Antibody Fv variants against a Shewanella DUF1289 domain-containing protein

Target sequence: MRSLLNEIRRCIPLNLPEASLCGGKCLGCSKKMLEMLDTEVCFWESRLDDEVPGLADLKSLQRLAERTHKILKRNQLV

Starting Fv, with heavy (HC) and light (LC) chains each numbered sequentially: VH: QVQLVQSGAEVKKPGASVKVSCRASGYTFTDYYISWVRQAPGQGLEWMGWISTEIGFTDYSQKLQGRVTMTTDTSTNTVYMELRTLQSDDTAVYYCARETDLEPTPSGYEEDMVWGQGTTVTVSS VL: DVVMTQSPLSLPVTLGQPASISCRSSQSLVNRDGDTYLNWFQQGPGQSPRRLIYKVSNRASGVPDRFSGSGSGTDFTLKISRVEAEDVGVYYCMQESRLPPTFGGGTKVEIK

Computed backbone of the complex, before any changes:
């Protein structure tokens, strides 16, 4: 889990400014996906000392990250 | 027909490395994760780690971290597991297995878990 | 690591009779998403493992309906309603709710 969280932060710009996300409906989808992914990344970063994730948690986070990356790529943000 | 075919048996001395191959056929290789599981003689099964075949993300058991490396070759639909600094307690049958999705996806299908035939690795001095 | 404890270690059965295998985890297997990731595997002599049950009670594809799983939290059971000769082998429970995934010690099913 921790290595996946580090890779997500390396590959996906979770802290993109709102100004970069302005300009259309597609950019609105990017904002929502970044917020969802940021929520999950922050949740696990804060909880790994108290909770042990399962294989399903890894798969779920990986899929959310992949979907977010695809949407950002379509919107030319990565 | 979904198949995972592994490389043949190996005999190694302590301190050596082994690289086991797992060739996939009968499905879209990059759609599924591959896990590695081993079984010492007369003992149960032990999970070693897994690899995302699309982007190469890996997660290894903490026990094996630093000694194991999993890689893919998408041109040959093959996953490799390399275990370094072999010890006698690494003697086992090594299996690759195609992971399933445990939840429905937008594509709508769940496939059964498929195992390779196993590769016997013997570590003896 | 979650310790998975199976009982019995050996289970001699009569053909056509029911069989029951118990699995207990050292921690609750209820995941954050509300699902319980408890699997059952069968390994025939000289064969690779085959998954029978996933998420406590769901039969994998091609698994006969004489196999059923039940349980919750930390206590789980695999049942075979009528044992057939092909059911011999070692049965393992496995959890993937807490990394690393861990297996039970196995239950050897053999015909009396």
């Amino acid at each position: 889990m921790r290595s996946l969280l580090n890779e997500i932060r390396r590959c996906i710009p979770l802290n993109l400014p709102e100004a970069s996300l302005c300009g259309g409906k597609c950019l609105g989808c990017s904002k929502k996906m970044l917020e969802m992914l940021d929520t999950e990344v922050c949740f696990w970063e804060s909880r790994l000392d108290d909770e042990v994730p399962g294989l399903a948690d890894l798969k779920s986070l990986q899929r959310l990250a992949e979907r977010t990356h695809k949407i950002l790529k379509r919107n030319q943000l990565v | 027909q979904v198949q995972l075919v592994q490389s043949g048996a190996e005999v190694k001395k302590p301190g050596a490395s082994v690289k086991v191959s797992c060739r996939a056929s009968g499905y879209t290789f990059t759609d599924y994760y591959i896990s590695w599981v081993r079984q010492a003689p007369g003992q149960g099964l032990e999970w070693m780690g897994w690899i995302s075949t699309e982007i190469g993300f890996t997660d290894y058991s903490q026990k094996l971290q630093g000694r194991v490396t999993m890689t893919t070759d998408t041109s040959t639909n093959t996953v490799y597991m390399e275990l370094r600094t072999l010890q006698s307690d690494d003697t086992a049958v090594y299996y690759c297995a195609r992971e399933t999705d445990l939840e429905p996806t937008p594509s709508g299908y769940e496939e059964d878990m498929v195992w390779g035939q196993g590769t016997t690795v013997t570590v003896s001095s | 690591d979650v310790v998975m404890t199976q009982s019995p270690l050996s289970l001699p059965v009569t053909l056509g009779q029911p069989a029951s295998i118990s699995c207990r985890s050292s921690q609750s297997l209820v995941n954050r998403d509300g699902d319980t990731y408890l699997n059952w595997f069968q390994q025939g002599p000289g064969q690779s493992p085959r998954r029978l049950i996933y998420k406590v009670s769901n039969r994998a594809s091609g698994v006969p309906d004489r196999f059923s799983g039940s349980g919750s939290g930390t206590d789980f059971t695999l049942k075979i309603s009528r044992v057939e000769a092909e059911d011999v082998g070692v049965y393992y429970c496995m959890q993937e709710s807490r990394l690393p995934p861990t297996f039970g010690g196995g239950t050897k099913v053999e015909i009396k």

All structures and binding effects here were computed, and however plausible, remain unmeasured predictions.

Variant 1. Carrying HC Phe57→Tyr + LC Glu96→Asp + LC Leu99→Phe, the binder was predicted to roughly match the baseline, initially the starting Fv. HC Phe57 had packed against target Leu4, Glu7 and Gln62, while LC Glu96 and Leu99 had made backbone hydrogen bonds to target Leu55 and Pro53. The new pose was too uncertain to interpret, and the baseline stayed.

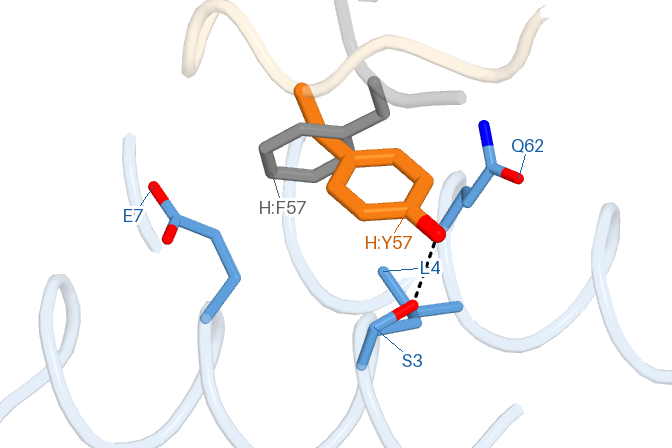
HC Phe57→Tyr near target Leu4, Glu7 and Gln62, with the old side chain gray, the new one orange and target residues blue. Throughout, dashed lines are the polar contacts of just the one model drawn; the text follows the consensus of the predictions, so the two can differ.

Variant 2. HC Thr58→Tyr + LC Leu99→Met came out equivalent to the baseline in prediction. HC Tyr58, like threonine, only grazed the target. LC Met99 kept the backbone bond to target Pro53 and the packing on Gly54, Leu55 and Leu58, suggesting that another flexible hydrophobic side chain could serve. Neither change was kept.

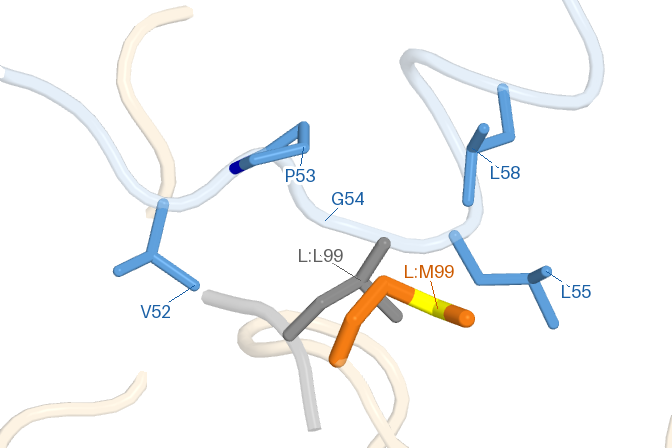
LC Leu99→Met beside target Pro53, Gly54, Leu55 and Leu58.

Variant 3. LC Arg32→Tyr, in CDR-L1, was likely on par with the baseline and was not adopted. Arginine had formed a salt bridge with target Glu40 and rested on Phe43 and Trp44. Tyrosine packed on target Trp44 and Glu51 and hydrogen-bonded to the Val52 backbone, apparently an even trade.

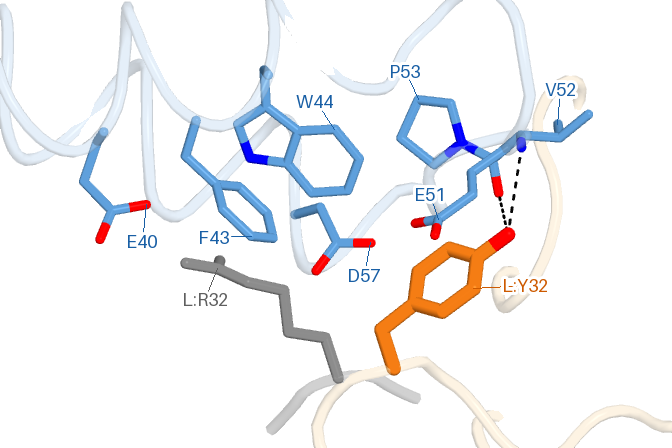
LC Arg32→Tyr among target Glu40, Phe43, Trp44, Glu51 and Val52.

Variant 4. With HC Tyr33→Gly, modelled recognition of the target was better. The CDR-H1 tyrosine had lain against target Lys59 and Gln62, whereas glycine made no lasting contact. HC Leu102 gained packing on target Ser60, while HC Trp50 lost Lys59 and HC Phe57 lost Gln62. Removing the ring may have let the target helix settle differently, though the contacts alone did not explain the gain. This became the baseline.

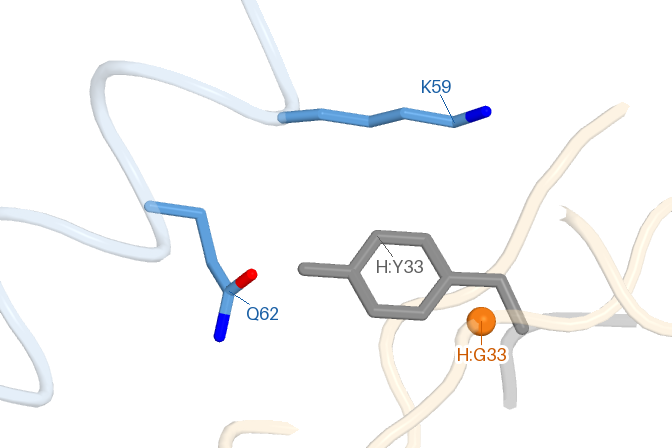
HC Tyr33→Gly opposite target Lys59 and Gln62.

Variant 5. Carrying HC Ile55→Arg + HC Leu102→Phe + LC Leu99→Pro, the binder formed a weaker predicted interaction than the baseline and was dropped. HC Ile55 had lacked steady contact, HC Leu102 had packed on target Ala56, Lys59 and Ser60, and LC Leu99 had bonded to the Pro53 backbone. Proline has no amide hydrogen to donate, a possible cost, but no reliable pose emerged and no change was isolated.

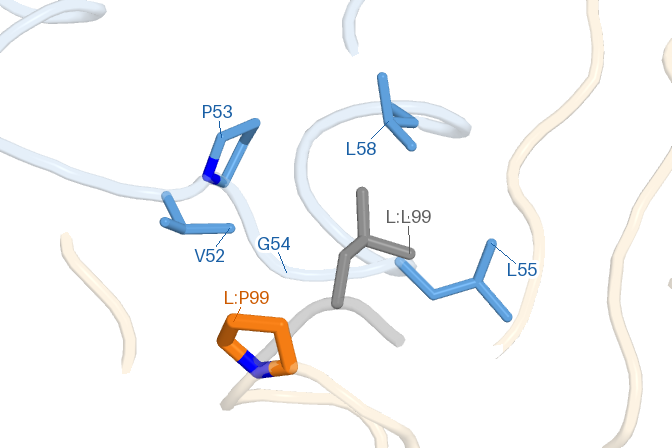
LC Leu99→Pro near target Pro53, Gly54 and Leu55.

Variant 6. HC Phe57→Val + LC Leu99→Arg was computed to be worse than the baseline and was discarded. The changes shrank the side chain covering target Leu4 and put a charge where leucine had met target Pro53, Gly54 and Leu55. Either could have spoiled hydrophobic packing, but the model could not place the variant confidently.

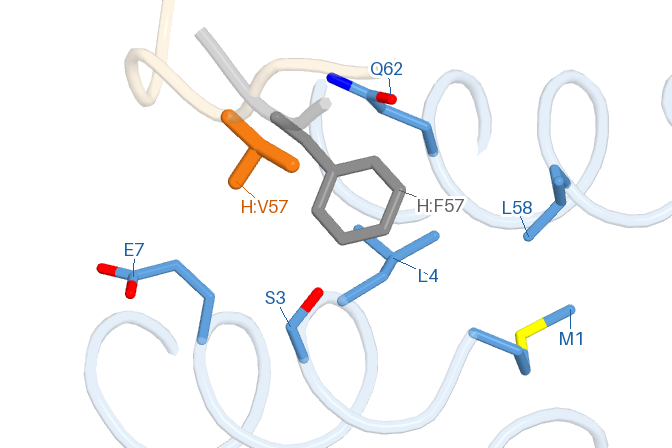
HC Phe57→Val near target Leu4, Glu7 and Gln62.

Variant 7. LC Glu96→Tyr likely made a poorer binder than the baseline, which was retained. In that baseline, the CDR-L3 glutamate had a salt bridge to target Lys59 besides its backbone bond and packing with Leu55. Losing the charge pair may have mattered in this setting, although the variant's pose was unresolved.

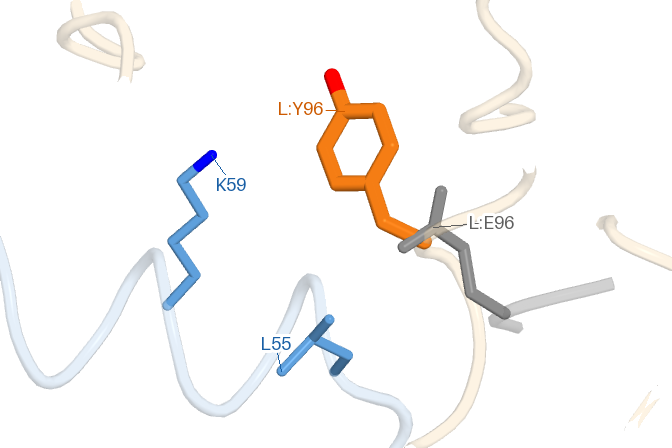
LC Glu96→Tyr beside target Leu55 and Lys59.

Variant 8. With HC Glu54→Tyr + LC Ser97→Gln, predicted recognition was essentially unchanged. Tyrosine removed a like-charge pairing with target Glu66 and hydrogen-bonded to His69, while LC Gln97 made a backbone bond to Gly54. HC Asp31 gained a salt bridge to target Lys70 but also approached the acidic Glu66, and HC Leu102 and LC Arg32 lost packing. Gains and losses seemed to cancel, so the baseline stood.

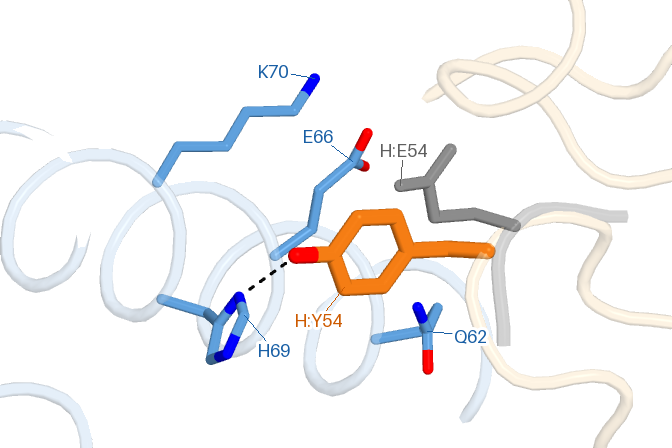
HC Glu54→Tyr near target Glu66, His69 and Lys70.

Variant 9. Carrying HC Glu54→Tyr + HC Asp59→Tyr, the binder was expected to match the baseline. HC Tyr54 again bonded to target His69, and HC Asp31 again neared both Lys70 and Glu66, so the repulsion may simply have moved. HC Tyr59 packed on target Leu58 as aspartate had. The pair was set aside.

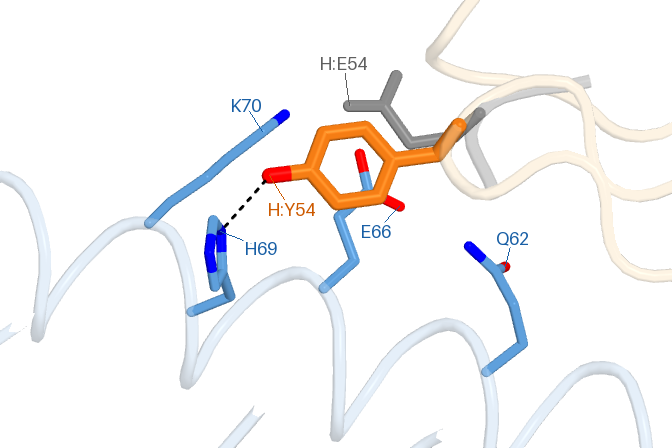
HC Glu54→Tyr with target Gln62, Glu66, His69 and Lys70.

Variant 10. HC Glu99→Tyr + LC Asn31→Lys was computed as equivalent to the baseline and was not kept. HC Tyr99 gave up the salt bridge to target Lys59, packing on it and Leu55 instead. LC Lys31 formed salt bridges with target Glu51 and Asp57, where asparagine had only brushed Asp57. Neighbouring LC Arg32 left target Glu40 and Trp44 for Glu51. The positive charge suited this acidic patch, but the losses may have offset it.

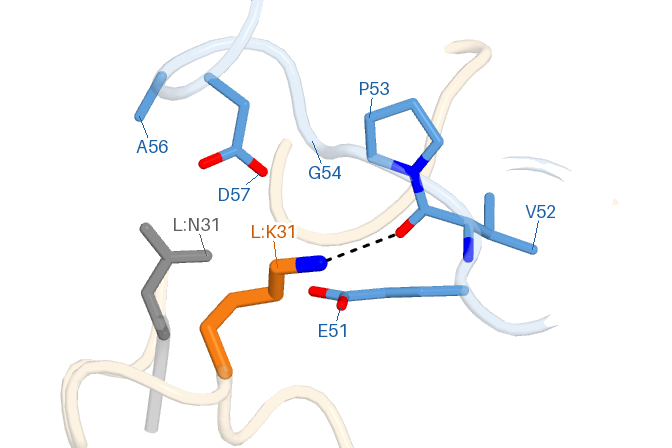
LC Asn31→Lys near target Glu51, Val52 and Asp57.

Variant 11. HC Asp59→Phe + LC Ser97→Ile likely gave a poorer binder than the baseline and was rejected. Aspartate had packed on target Leu58, and serine had skimmed Val52 through Gly54. No dependable pose was obtained. Since tyrosine had been tolerated at HC position 59, ring size alone seemed an unlikely explanation.

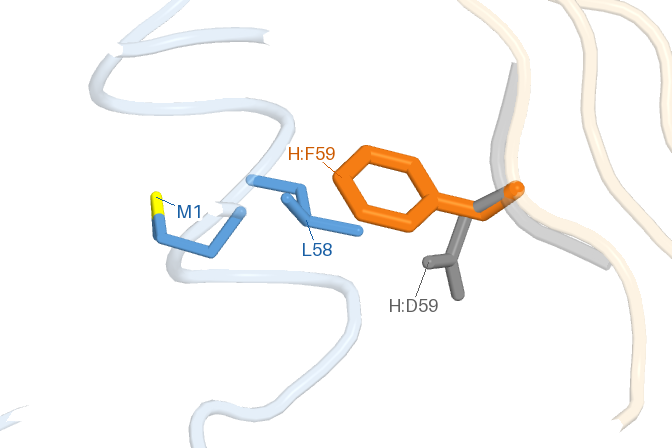
HC Asp59→Phe, superimposed on the baseline pose, near target Met1 and Leu58.

Variant 12. With HC Glu54→Asp, modelled recognition held steady, and the baseline remained. The shorter side chain still lay against target Glu66 with the same negative charge, so it probably relieved little repulsion.

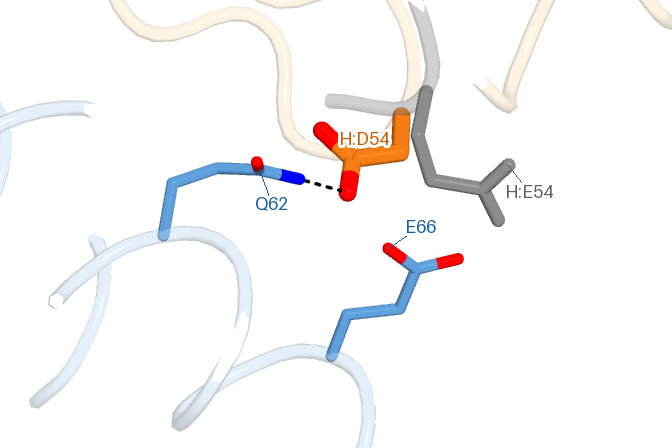
HC Glu54→Asp beside target Gln62 and Glu66.

Variant 13. Carrying HC Trp50→Leu + LC Tyr37→Leu, the binder formed a far stronger predicted interaction than the baseline. The CDR-H2 tryptophan had no longer been making steady contact, but leucine packed on target Leu58, Lys59 and Gln62, with a backbone hydrogen bond to Gln62. LC Leu37 only grazed target Ala56, on which tyrosine had packed. HC Trp47 reached target Leu58, and HC Ser52 and Ile55 engaged Glu66, while LC Arg32 lost its bridge to Glu40. Smaller side chains plausibly let the helix sit closer to the heavy chain, though neither change was tested alone. Both entered the baseline.

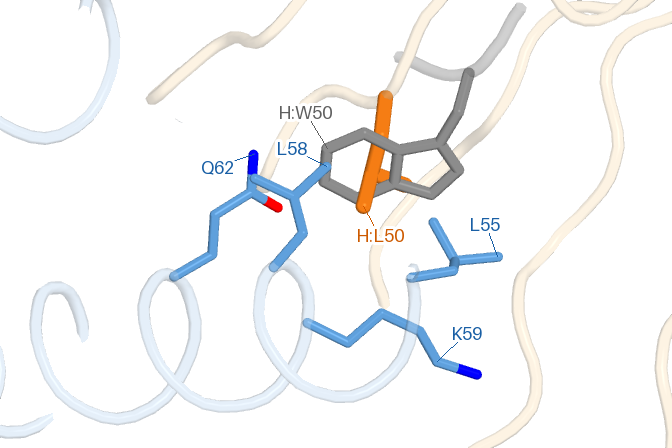
HC Trp50→Leu among target Leu55, Leu58, Lys59 and Gln62.

Variant 14. HC Asp59→Gly + LC Arg98→Ile + LC Leu99→Ser was computed to be far worse than the baseline and was dropped. Glycine lost aspartate's hydrogen bond to the target Met1 backbone and its packing on Leu58. LC Ser99 still bonded to target Pro53 but lost leucine's packing, while LC position 98 stayed peripheral. HC Trp47 and Leu50 also left target Leu58, suggesting that the hydrophobic cluster around it had come apart.

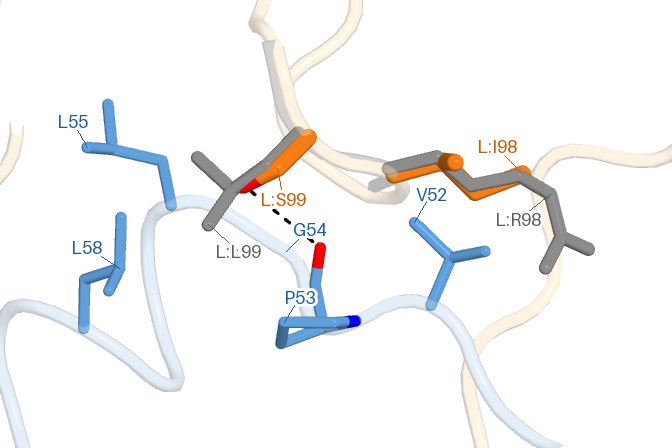
LC Leu99→Ser + LC Arg98→Ile along target Val52, Pro53, Gly54, Leu55 and Leu58.

Variant 15. HC Ile55→Lys + LC Glu96→Tyr + LC Ser97→Thr likely made a better binder than the baseline, and all were kept. HC Lys55 retained the backbone bond to target Glu66 and packing on His69, and reached Cys11. LC Tyr96 preserved the contacts with target Leu55, and LC Thr97 added a backbone bond to Gly54. HC Phe57, Thr58 and Asp59 gained target His69, Glu7 and Leu4, respectively. Unlike in variant 7, LC Glu96 had no salt bridge to lose, perhaps explaining why tyrosine was now accommodated. Individual contributions were not separated.

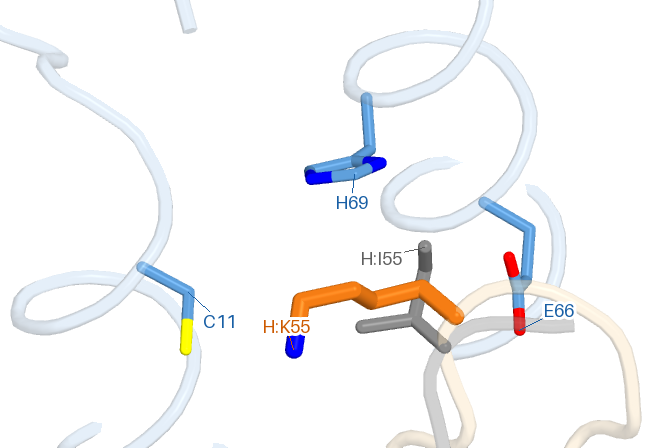
HC Ile55→Lys near target Cys11, Glu66 and His69.

Variant 15 was the best overall, with a confidently modelled interface and far better predicted binding than the start. It carried HC Tyr33→Gly + HC Trp50→Leu + HC Ile55→Lys + LC Tyr37→Leu + LC Glu96→Tyr + LC Ser97→Thr.

Final Fv: VH: QVQLVQSGAEVKKPGASVKVSCRASGYTFTDYGISWVRQAPGQGLEWMGLISTEKGFTDYSQKLQGRVTMTTDTSTNTVYMELRTLQSDDTAVYYCARETDLEPTPSGYEEDMVWGQGTTVTVSS VL: DVVMTQSPLSLPVTLGQPASISCRSSQSLVNRDGDTLLNWFQQGPGQSPRRLIYKVSNRASGVPDRFSGSGSGTDFTLKISRVEAEDVGVYYCMQYTRLPPTFGGGTKVEIK

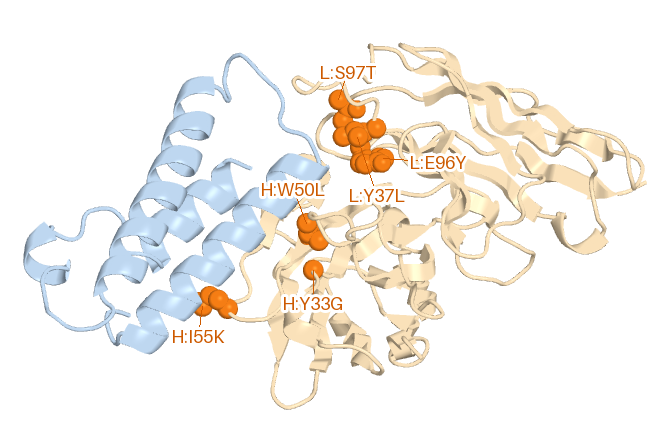
The final complex, with the target pale blue, the binder pale orange and side chains differing from the start as orange spheres.

The predictions favored hydrophobic cover for target Leu55 and Leu58, supplied by HC Trp47, HC Leu50 and LC Leu99, and an aromatic HC Phe57 spanning target Leu4, Ile8, Ile12, Ala65 and His69. Backbone bonds held LC positions 96, 97 and 99 to target Pro53 through Leu55, and CDR-H2 to Gln62 and Glu66. Acidic HC Glu99 and Asp101 met target Lys59 and Arg63, and basic LC Arg32 met Glu51 and Asp57, although extra charge pairs did not guarantee improvement.

The predictions also favored less bulk at HC position 33 and, as a pair, at HC 50 and LC 37. Changes to avoid, seen only in combinations, were proline, arginine or serine at LC 99, valine at HC 57, and glycine or phenylalanine at HC 59. Tyrosine at LC 96 depended on context, and was disfavored where it displaced a salt bridge to target Lys59.